Designing a minibinder against a DUF4397 domain-containing protein

The target is a DUF4397 domain-containing protein from Chitinophaga.

Target sequence: MPMKKIFLASTLLAASFACKKDSDSTRPDTKATPKDSLVTYTGVALYAKPNDPVNGRLFSTLSGKIYTDNAIPDTIGQHIDIAFNNFGAYSLFFTSPTDEATLGFKIPGARTSFVLNMPDAQVFSSAWFDTLRHASALDTLKITTDQESFEAANTPHVVLFRNAAGKRGAIKVKSFNQQLLIDVKVQY

Starting binder sequence: RRLRRYAAKVPAPKDRPDKTVTVVLMLDAATGRLAAAVVNFPDSPPGVQASPSGYDPVERVEAVIEDDGTTARVVVEYKDGTRFVATGRQPNAA

This is the structural model for those sequences.
Amino acid sequence: MPMKKIFLASTLLAASFACKKDSDSTRPDTKATPKDSLVTYTGVALYAKPNDPVNGRLFSTLSGKIYTDNAIPDTIGQHIDIAFNNFGAYSLFFTSPTDEATLGFKIPGARTSFVLNMPDAQVFSSAWFDTLRHASALDTLKITTDQESFEAANTPHVVLFRNAAGKRGAIKVKSFNQQLLIDVKVQY
Amino acid sequence: RRLRRYAAKVPAPKDRPDKTVTVVLMLDAATGRLAAAVVNFPDSPPGVQASPSGYDPVERVEAVIEDDGTTARVVVEYKDGTRFVATGRQPNAA
């Protein structure tokens, strides 16, 4: 049954490995296939300063790019998923791109994301994030916006989000020292 | 430490009498006391640096969480001597 690494992140055997392309599949797909994978971005560096011309606080999981407040292409606002904010070392947080009050401006075309900045850390740990491999693992998560913040001293820290397209994702906040360093995993 | 976010709108200081200022507040959920506040001018165009990073007319902000837990009483005092009281509310997640 389980391969040696299966119980960590790879309990997904085998189904054999998705590279098996027999399309005569009348049985349910029970294991990891290429279609049950996540989009992963590593080493994304965000800066919270509003209107910084160089360092951005806005991130799109569609494009994988960081945007500054003053250089958002016309077609991108609807694809920005999260915005980073820093009210000090005890109050780091992400918001929806539609949170004009927090951002200090309106992103044209922005759509609402839901951000759970303080999920249960006993469940959503750094280890959970590191072993997260399958889009289906996120399907049952109830992600609502919590209006809370996390602390620089408590990194690594996990944040959950659901973007306007309904794609669920997780952020591992790895460190903060003027820049917030994160990894992101999100459903296709 | 659990901090919770509220937002309030208050009149601007005397030198901008037709403007409204948004104050975003982080309050300690256990003590009800203010931990941080940021003042924004939401009528700035997109992509333009919003006040208040280079303009800080605020002398003092006070806030306390109300009994309902979803609102806060907010006081903003400007350096020009004017003072306003407002209700802070948790921002809409949508």
């Amino acid at each position: 049954m389980p391969m040696k690494k299966i119980f960590l992140a790879s309990t997904l055997l085998a189904a054999s490995f998705a590279c098996k392309k027999d399309s005569d599949s009348t049985r349910p797909d029970t294991k990891a296939t290429p279609k049950d994978s996540l989009v992963t971005y590593t080493g994304v560096a965000l800066y919270a300063k509003p209107n910084d011309p160089v360092n951005g606080r806005l991130f799109s999981t569609l494009s994988g790019k960081i945007y500054t407040d003053n250089a958002i292409p016309d077609t991108i606002g609807q694809h920005i998923d999260i915005a980073f904010n820093n009210f000090g070392a005890y109050s780091l947080f992400f918001t929806s791109p539609t949170d004009e009050a927090t951002l200090g401006f309106k992103i044209p075309g922005a759509r609402t994301s839901f951000v759970l900045n303080m999920p249960d850390a006993q469940v959503f740990s750094s280890a959970w994030f590191d072993t997260l491999r399958h889009a289906s693992a996120l399907d049952t998560l109830k992600i609502t916006t919590d209006q809370e913040s996390f602390e620089a001293a408590n990194t690594p820290h996990v944040v959950l989000f659901r973007n306007a397209a309904g794609k669920r994702g997780a952020i591992k906040v790895k460190s903060f020292n003027q820049q917030l360093l994160i990894d992101v995993k999100v459903q296709y | 430490r659990r901090l919770r976010r509220y937002a309030a709108k208050v009149p601007a200081p005397k030198d901008r009498p037709d403007k409204t200022v948004t104050v975003v507040l982080m309050l300690d959920a256990a003590t009800g006391r203010l931990a941080a506040a940021v003042v924004n001018f939401p009528d700035s165009p997109p992509g333009v640096q919003a006040s208040p990073s280079g303009y800080d007319p605020v002398e003092r902000v006070e806030a306390v969480i109300e009994d309902d837990g979803t609102t806060a009483r907010v006081v903003v005092e400007y350096k020009d001597g004017t003072r306003f009281v407002a209700t802070g509310r948790q921002p809409n997640a949508a």

All structures and effects on binding here are a prediction model's presumably reasonable guesses, not measurements.

1. If the binder's arginine 5 is changed to isoleucine, is the complex with the target more or less stable? Result: Much less stable, by prediction. In the starting design, Arg5 sits on the binder's first strand, forms a salt bridge with target Asp99, lies against target Phe93 and Gln147, and hydrogen-bonds to Gln147, including backbone to backbone. With Ile5, the binder cannot be placed reliably on the target. A short, uncharged side chain presumably cannot replace arginine's reach and polar bonds. The starting design remains the running best.

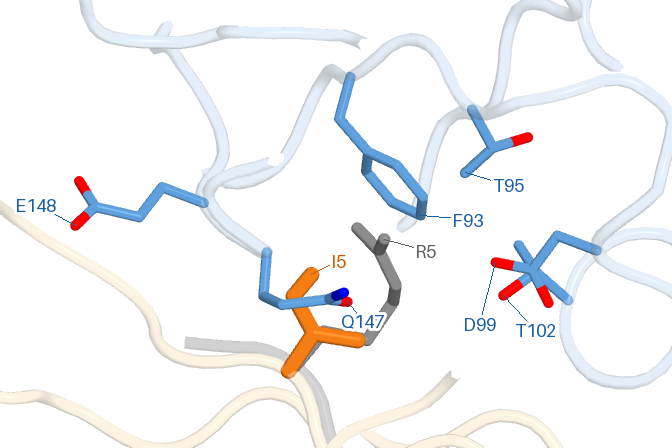
Binder arginine 5 to isoleucine, with the old side chain in gray, the new one in orange, and target residues including Phe93, Asp99 and Gln147 in blue. In every panel, a dashed line is a polar contact in that particular model; only those that persist from model to model count as bonds in the text.

2. What is the binding outcome of changing the binder's asparagine 40 to tyrosine? Result: A large predicted improvement. Asn40, on the third strand, hydrogen-bonds to the backbone of target Ala101 and rests against target Gly104. Tyr40 bonds instead to the backbone of target Thr102 and lies across Thr102, Leu103 and Gly104. Binder Arg5 also gains packing and a hydrogen bond with target Thr102, and binder Val24 trades target Ala101 for Thr102. The ring probably covers this short helical stretch better, while its hydroxyl still offers the backbone a polar partner. This design becomes the running best, and Tyr40 is carried forward.

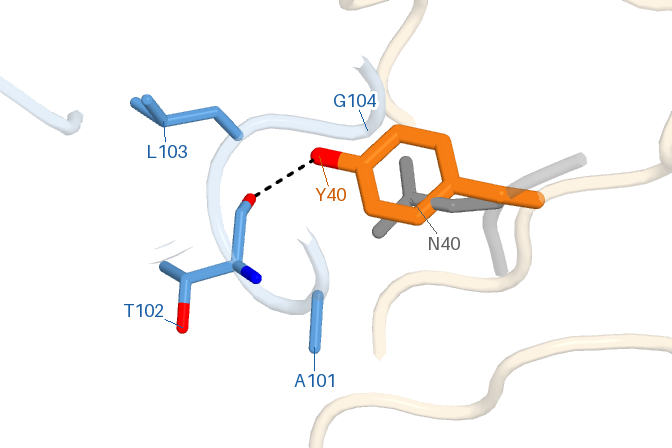
Binder asparagine 40 to tyrosine, beside target Ala101, Thr102, Leu103 and Gly104.

3. For binding to the target, is changing alanine 36 to tyrosine in the binder an upgrade or a downgrade? Result: Neither; the prediction is a sideways move. Ala36, on the third strand, only grazes target Phe87, whereas Tyr36 settles against target Phe87 and Gly88. There seems to be room for a ring here, but the added contact brings no computed benefit. The running best keeps Ala36.

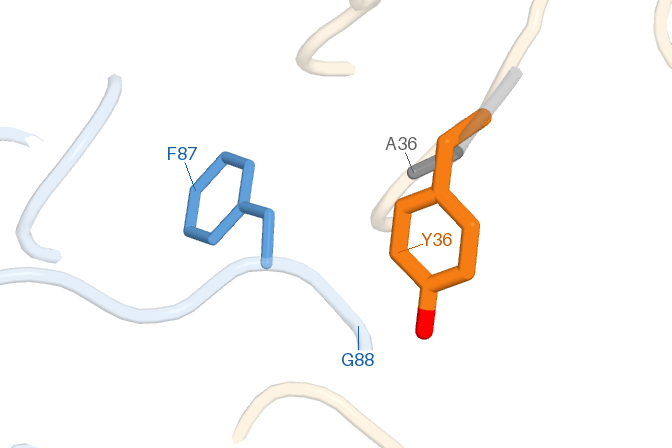
Binder alanine 36 to tyrosine, with target Phe87 and Gly88.

4. Is it worth changing the binder's alanine 7 to phenylalanine? Result: Probably not; binding is predicted to fall sharply. Ala7, on the first strand, makes only slight contact with target Ala101, and Phe7 does little more with Ala101 and Thr102. The binder shifts, and its Arg5 loses the salt bridge to target Asp99 and its contacts with target Thr102. New contacts from binder Leu3, Arg5 and Pro91 to the target's Gln147 to Ser149 stretch do not compensate. The ring may be too bulky for the original arrangement. The running best is unchanged.

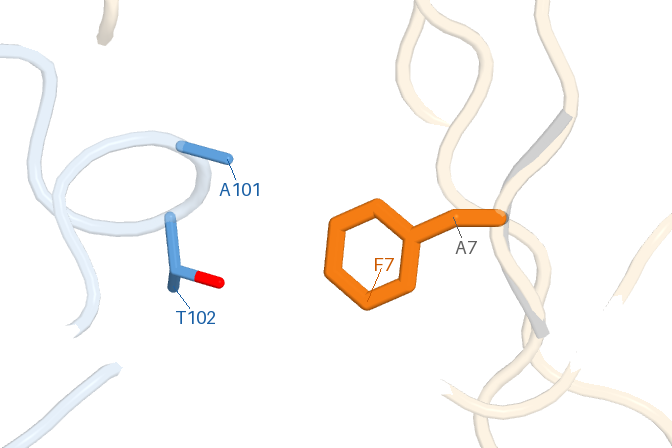
Binder alanine 7 to phenylalanine, near target Ala101 and Thr102.

5. If the change of glutamine 49 to proline goes into the binder, is the complex more or less stable? Result: More stable, as modelled. Gln49 lies in a loop and brushes target Asn86 and Phe87. Pro49 has no consistent contact with the target, but binder Tyr40 gains a hydrogen bond to the backbone of target Leu103. The benefit is therefore likely indirect: proline restricts the backbone and may hold the loop in a shape that helps Tyr40 settle. This design becomes the running best, carrying both Tyr40 and Pro49.

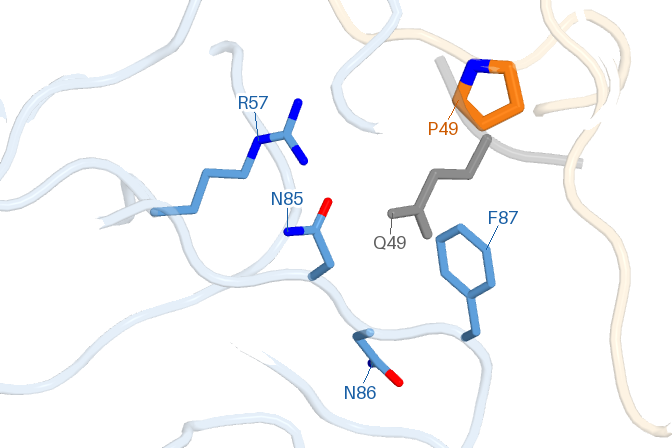
Binder glutamine 49 to proline, with target Arg57, Asn85, Asn86 and Phe87.

6. What happens to binding when the binder's glycine 47 is changed to serine? Result: A large predicted reduction. Gly47, in the same loop, skims target Pro50, Arg57, Asp69 and Leu103 to Phe105. Ser47 has only faint contact with target Pro50 and Asn51. Binder Ala36 now meets target Phe87, but binder Tyr40 loses its bond to target Leu103. Glycine allows backbone angles that other residues resist, and the loop may depend on that freedom. The running best keeps Gly47.

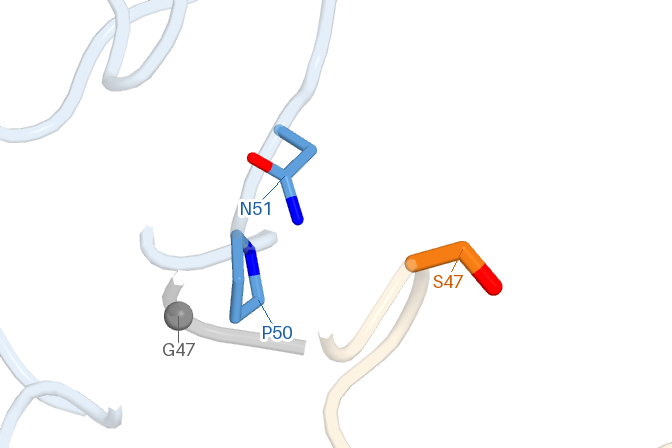
Binder glycine 47 to serine, with target Pro50 and Asn51.

7. Is the design that changes binder arginine 5 to histidine an upgrade or a downgrade? Result: A severe downgrade in predicted binding. In the running best, Arg5 ties together target Phe93, Asp99, Thr102 and Gln147. His5 instead leans on target Ser91 and hydrogen-bonds to target Ser149. The binder moves, and its Tyr40 loses packing with target Thr102 and the bond to target Leu103. Histidine is shorter and mostly neutral, so it probably cannot anchor the binder at target Asp99. Arg5 stays.

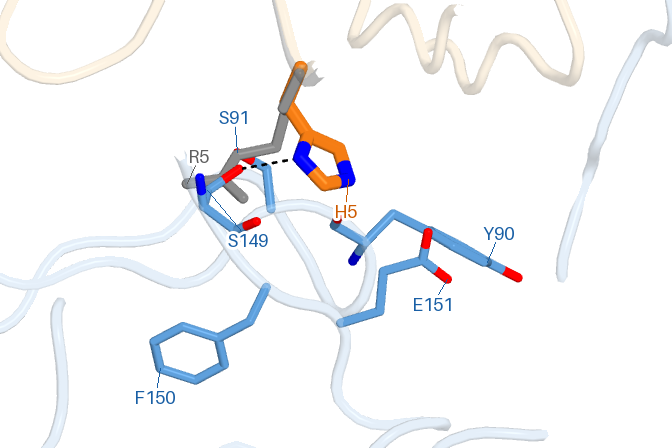
Binder arginine 5 to histidine, among target residues including Tyr90, Ser91 and Ser149.

8. Consider alanine 93 to glycine for the binder: is it worth making? Result: Not for binding; no real difference is expected. Ala93, in the loop at the end of the chain, lightly touches target Ser96, Thr98 and Thr112. Gly93 keeps no regular contact, while binder Pro91 gains packing against target Gln147. The lost methyl group appears to contribute little. The running best keeps Ala93.

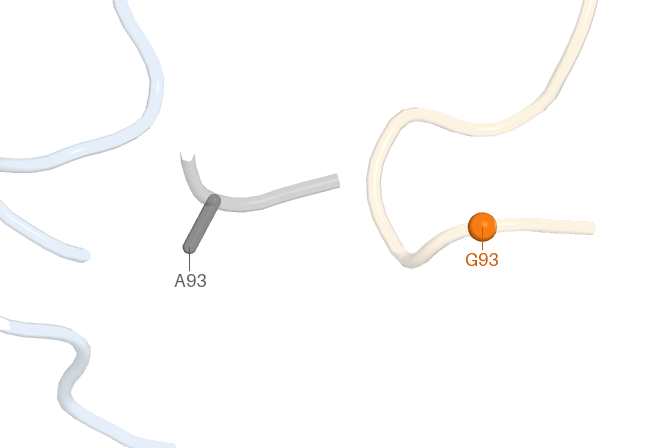
Binder alanine 93 to glycine, with no target residue near enough to be drawn.

9. With the binder's alanine 7 changed to glutamate, is the complex more or less stable? Result: Far less stable, according to the prediction. Ala7 sits at the edge of target Ala101, and with Glu7 no dependable bound arrangement emerges. A negative charge may be unwelcome near the target's acidic Asp99, but neutral phenylalanine also fares badly, so limited room is the simpler inference. The running best keeps Ala7.

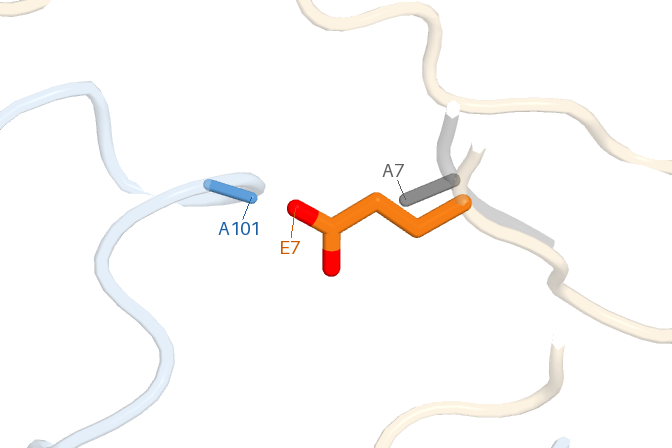
Binder alanine 7 to glutamate, with target Ala101.

10. What is the binding outcome of tyrosine 40 to glutamate in the binder? Result: A steep reduction in computed binding. Tyr40 covers target Thr102 to Gly104 and bonds to the backbone of Thr102 and Leu103. With Glu40, the binder's position is too uncertain to assign contacts. Glutamate lacks the ring and, unlike tyrosine or asparagine, normally cannot donate a side-chain hydrogen bond, which may make it a poor partner for backbone carbonyls. Tyr40 stays.

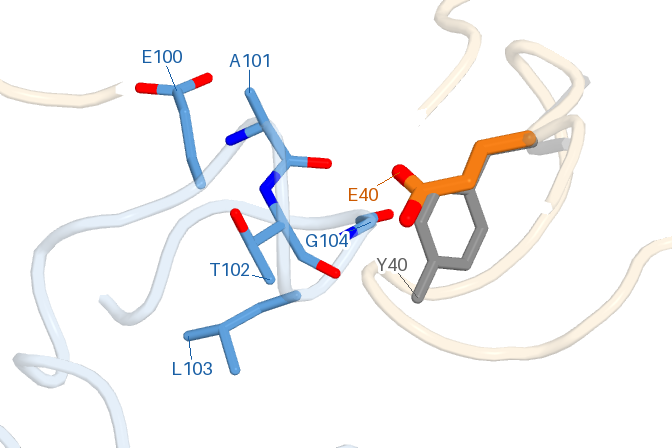
Binder tyrosine 40 to glutamate, alongside target Glu100 to Gly104.

11. For binding, is changing the binder's glycine 47 to isoleucine an upgrade or a downgrade? Result: A predicted downgrade. The light contacts of Gly47 vanish, and Ile47 finds no lasting partner. The binder shifts, its Pro46 leaves target Phe105, and its Tyr40 again loses the bond to target Leu103. This fits a loop that needs glycine's flexibility, though the contacts do not explain why isoleucine costs less than serine. The running best is unchanged.

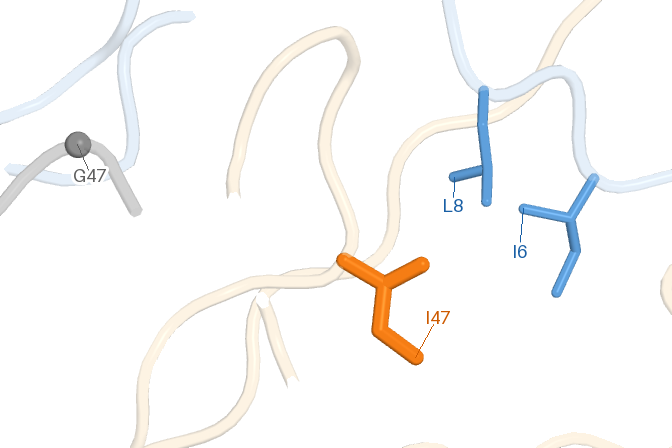
Binder glycine 47 to isoleucine, with target Ile6 and Leu8.

12. Is proline 91 to glutamine a worthwhile change to the binder? Result: Probably not; weaker binding is predicted. Pro91, in the binder's terminal loop, hydrogen-bonds through its backbone to target Gln147. Gln91 keeps that bond and adds packing against target Ala101, so the contacts do not account for the decline. One possibility is that the loop loses useful stiffness. The running best keeps Pro91.

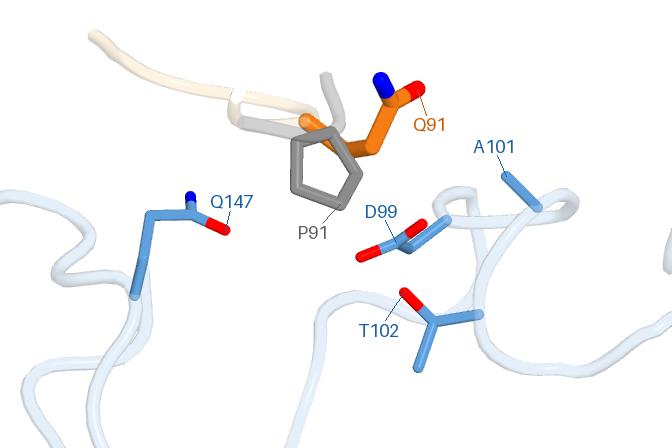
Binder proline 91 to glutamine, with target Asp99, Ala101, Thr102 and Gln147.

13. If the binder's proline 91 is changed to valine, is the complex more or less stable? Result: Much less stable in the model. Val91 retains proline's backbone bond to target Gln147, but binder Arg5 loses its packing and hydrogen bonds with that same residue. Added packing of binder Arg2 on target Glu148 and binder Met26 on target Phe93 does not make up for this. Proline may shape the loop so that target Gln147 can comfortably engage both parts of the binder. Pro91 stays.

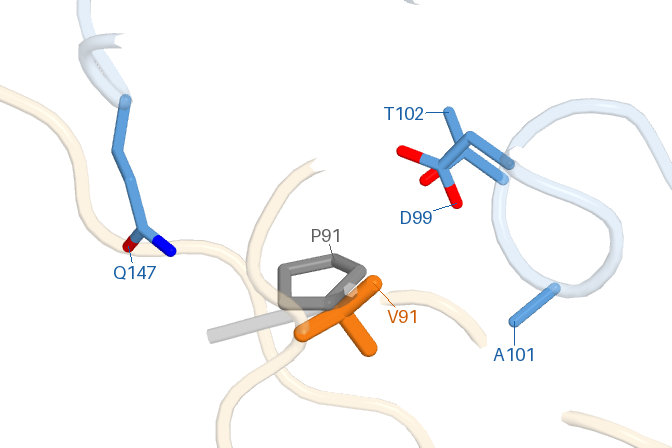
Binder proline 91 to valine, with target Asp99, Ala101, Thr102 and Gln147.

14. How does binding respond to changing the binder's methionine 26 to glycine? Result: With a large predicted reduction. Met26, on the second strand, presses against target Phe87, which Gly26 hardly reaches. Binder Ala36 picks up contact with that ring, but binder Arg5 gives up target Asp99 and Thr102 while gaining a bond to the backbone of target Glu148. Removing the side chain probably leaves a hydrophobic gap, and glycine may also loosen the strand. The running best keeps Met26.

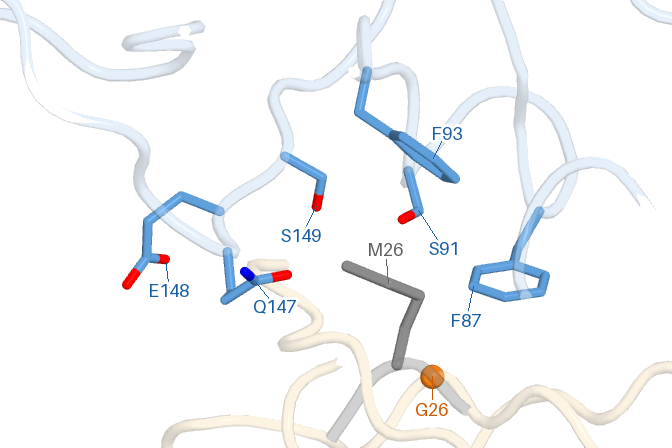
Binder methionine 26 to glycine, with target residues including Phe87, Ser91 and Phe93.

15. Is a binder with arginine 5 changed to methionine an upgrade or a downgrade? Result: A major downgrade is predicted. Arg5 supplies the salt bridge to target Asp99 and hydrogen bonds to target Thr102 and Gln147, whereas the Met5 design yields no trustworthy placement. Methionine is long and flexible but uncharged. Taken with isoleucine and histidine, this suggests that packing alone is insufficient and that arginine's charged tip matters. Arg5 stays.

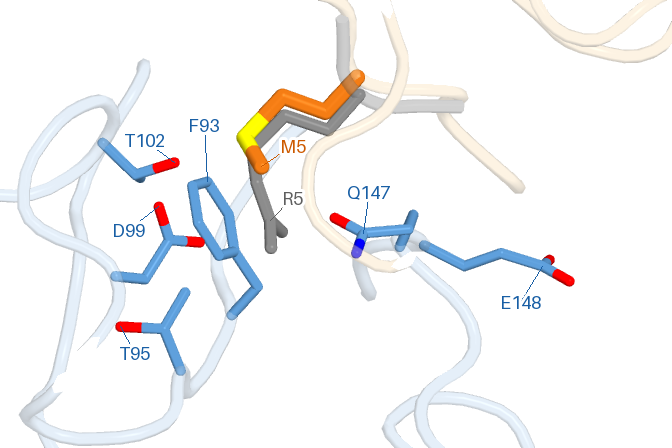
Binder arginine 5 to methionine, with target residues including Phe93, Asp99, Thr102 and Gln147.

16. Does it pay to change the binder's leucine 3 to isoleucine? Result: Probably not; binding is expected to drop greatly. In the running best, Leu3 on the first strand has only glancing contact with target Tyr90, Ser91 and Gln147 to Ser149. Ile3 gains a backbone-to-backbone hydrogen bond with target Ser149, and binder Pro91 gains packing on target Gln147. These gains leave the outcome unexplained, although branching next to the backbone could alter how the strand sits. The running best keeps Leu3.

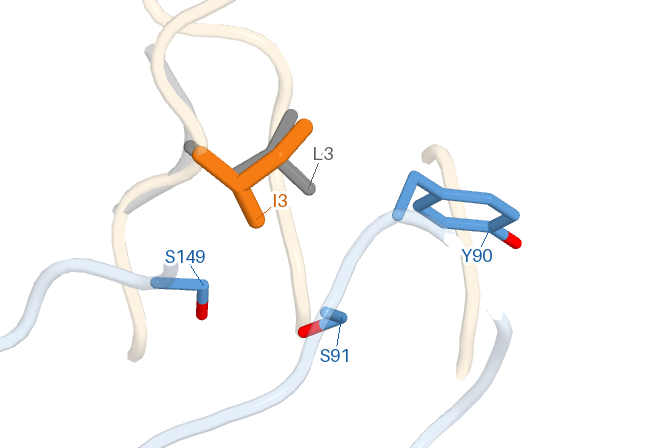
Binder leucine 3 to isoleucine, beside target Tyr90, Ser91 and Ser149.

17. Does changing the binder's methionine 26 to tyrosine make the complex more or less stable? Result: Far less stable, as computed. Met26 lies against target Phe87, but with Tyr26 the model cannot settle on a bound position. The rigid, polar-tipped ring may not fit where a flexible nonpolar chain does. Since glycine also fares badly, the site seems to need filling without crowding. Met26 stays.

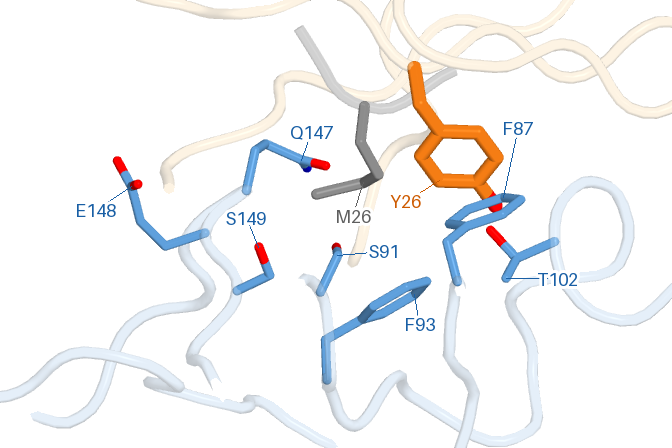
Binder methionine 26 to tyrosine, with target residues including Phe87, Phe93 and Gln147.

18. What is the binding outcome of changing the binder's proline 91 to methionine? Result: A large predicted reduction. Pro91 offers its backbone to target Gln147; with Met91, the modelled complex is too uncertain to describe. Glutamine, valine and methionine differ in shape and polarity yet all do worse, which points to proline's backbone constraint as the likely asset. The running best is unchanged.

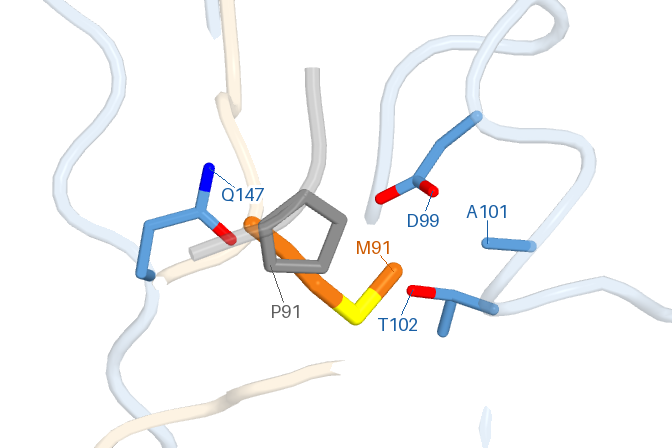
Binder proline 91 to methionine, with target Asp99, Ala101, Thr102 and Gln147.

The best design overall is design 5, which combines asparagine 40 to tyrosine with glutamine 49 to proline. It is predicted to bind far better than the starting design, and its interface is modelled with confidence.

Final binder sequence: RRLRRYAAKVPAPKDRPDKTVTVVLMLDAATGRLAAAVVYFPDSPPGVPASPSGYDPVERVEAVIEDDGTTARVVVEYKDGTRFVATGRQPNAA

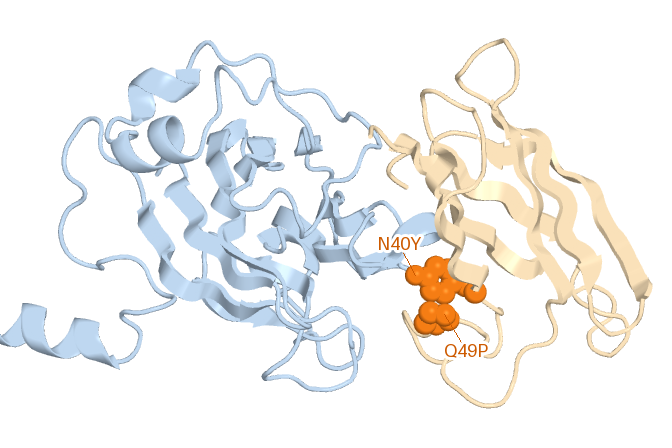
The whole final complex, with the target in pale blue, the binder in pale orange, and the binder's changed side chains, Tyr40 and Pro49, as orange spheres.

Against this target, the predictions favor a binder anchored at positions 5 and 40. Position 5 calls for arginine, whose long, positively charged side chain pairs with target Asp99 while engaging target Phe93, Thr102 and Gln147. Position 40 does best with tyrosine, whose ring and hydroxyl suit the target's Thr102 to Gly104 stretch. A flexible hydrophobic side chain is favored at binder position 26, where methionine joins Val24 and Val38 around target Phe87. Further modelled contacts, untested by any change, link binder Arg2 to target Glu148 and Met118, binder Thr22 to target Ala101, binder Pro46 to target Phe105, and binder Gln90 to target Gln147.

The predictions also favor binder residues that seem to act through shape: leucine at 3, a small alanine at 7, glycine at 47, and proline at 49 and 91. Positions 36 and 93 appear indifferent to the changes tried. For predicted binding, the things to avoid are losing the charge at 5, branching next to the backbone at 3, adding bulk at 7, placing an acid at 7 or 40, emptying or crowding position 26, and replacing Gly47 or Pro91, even when the replacement adds a contact.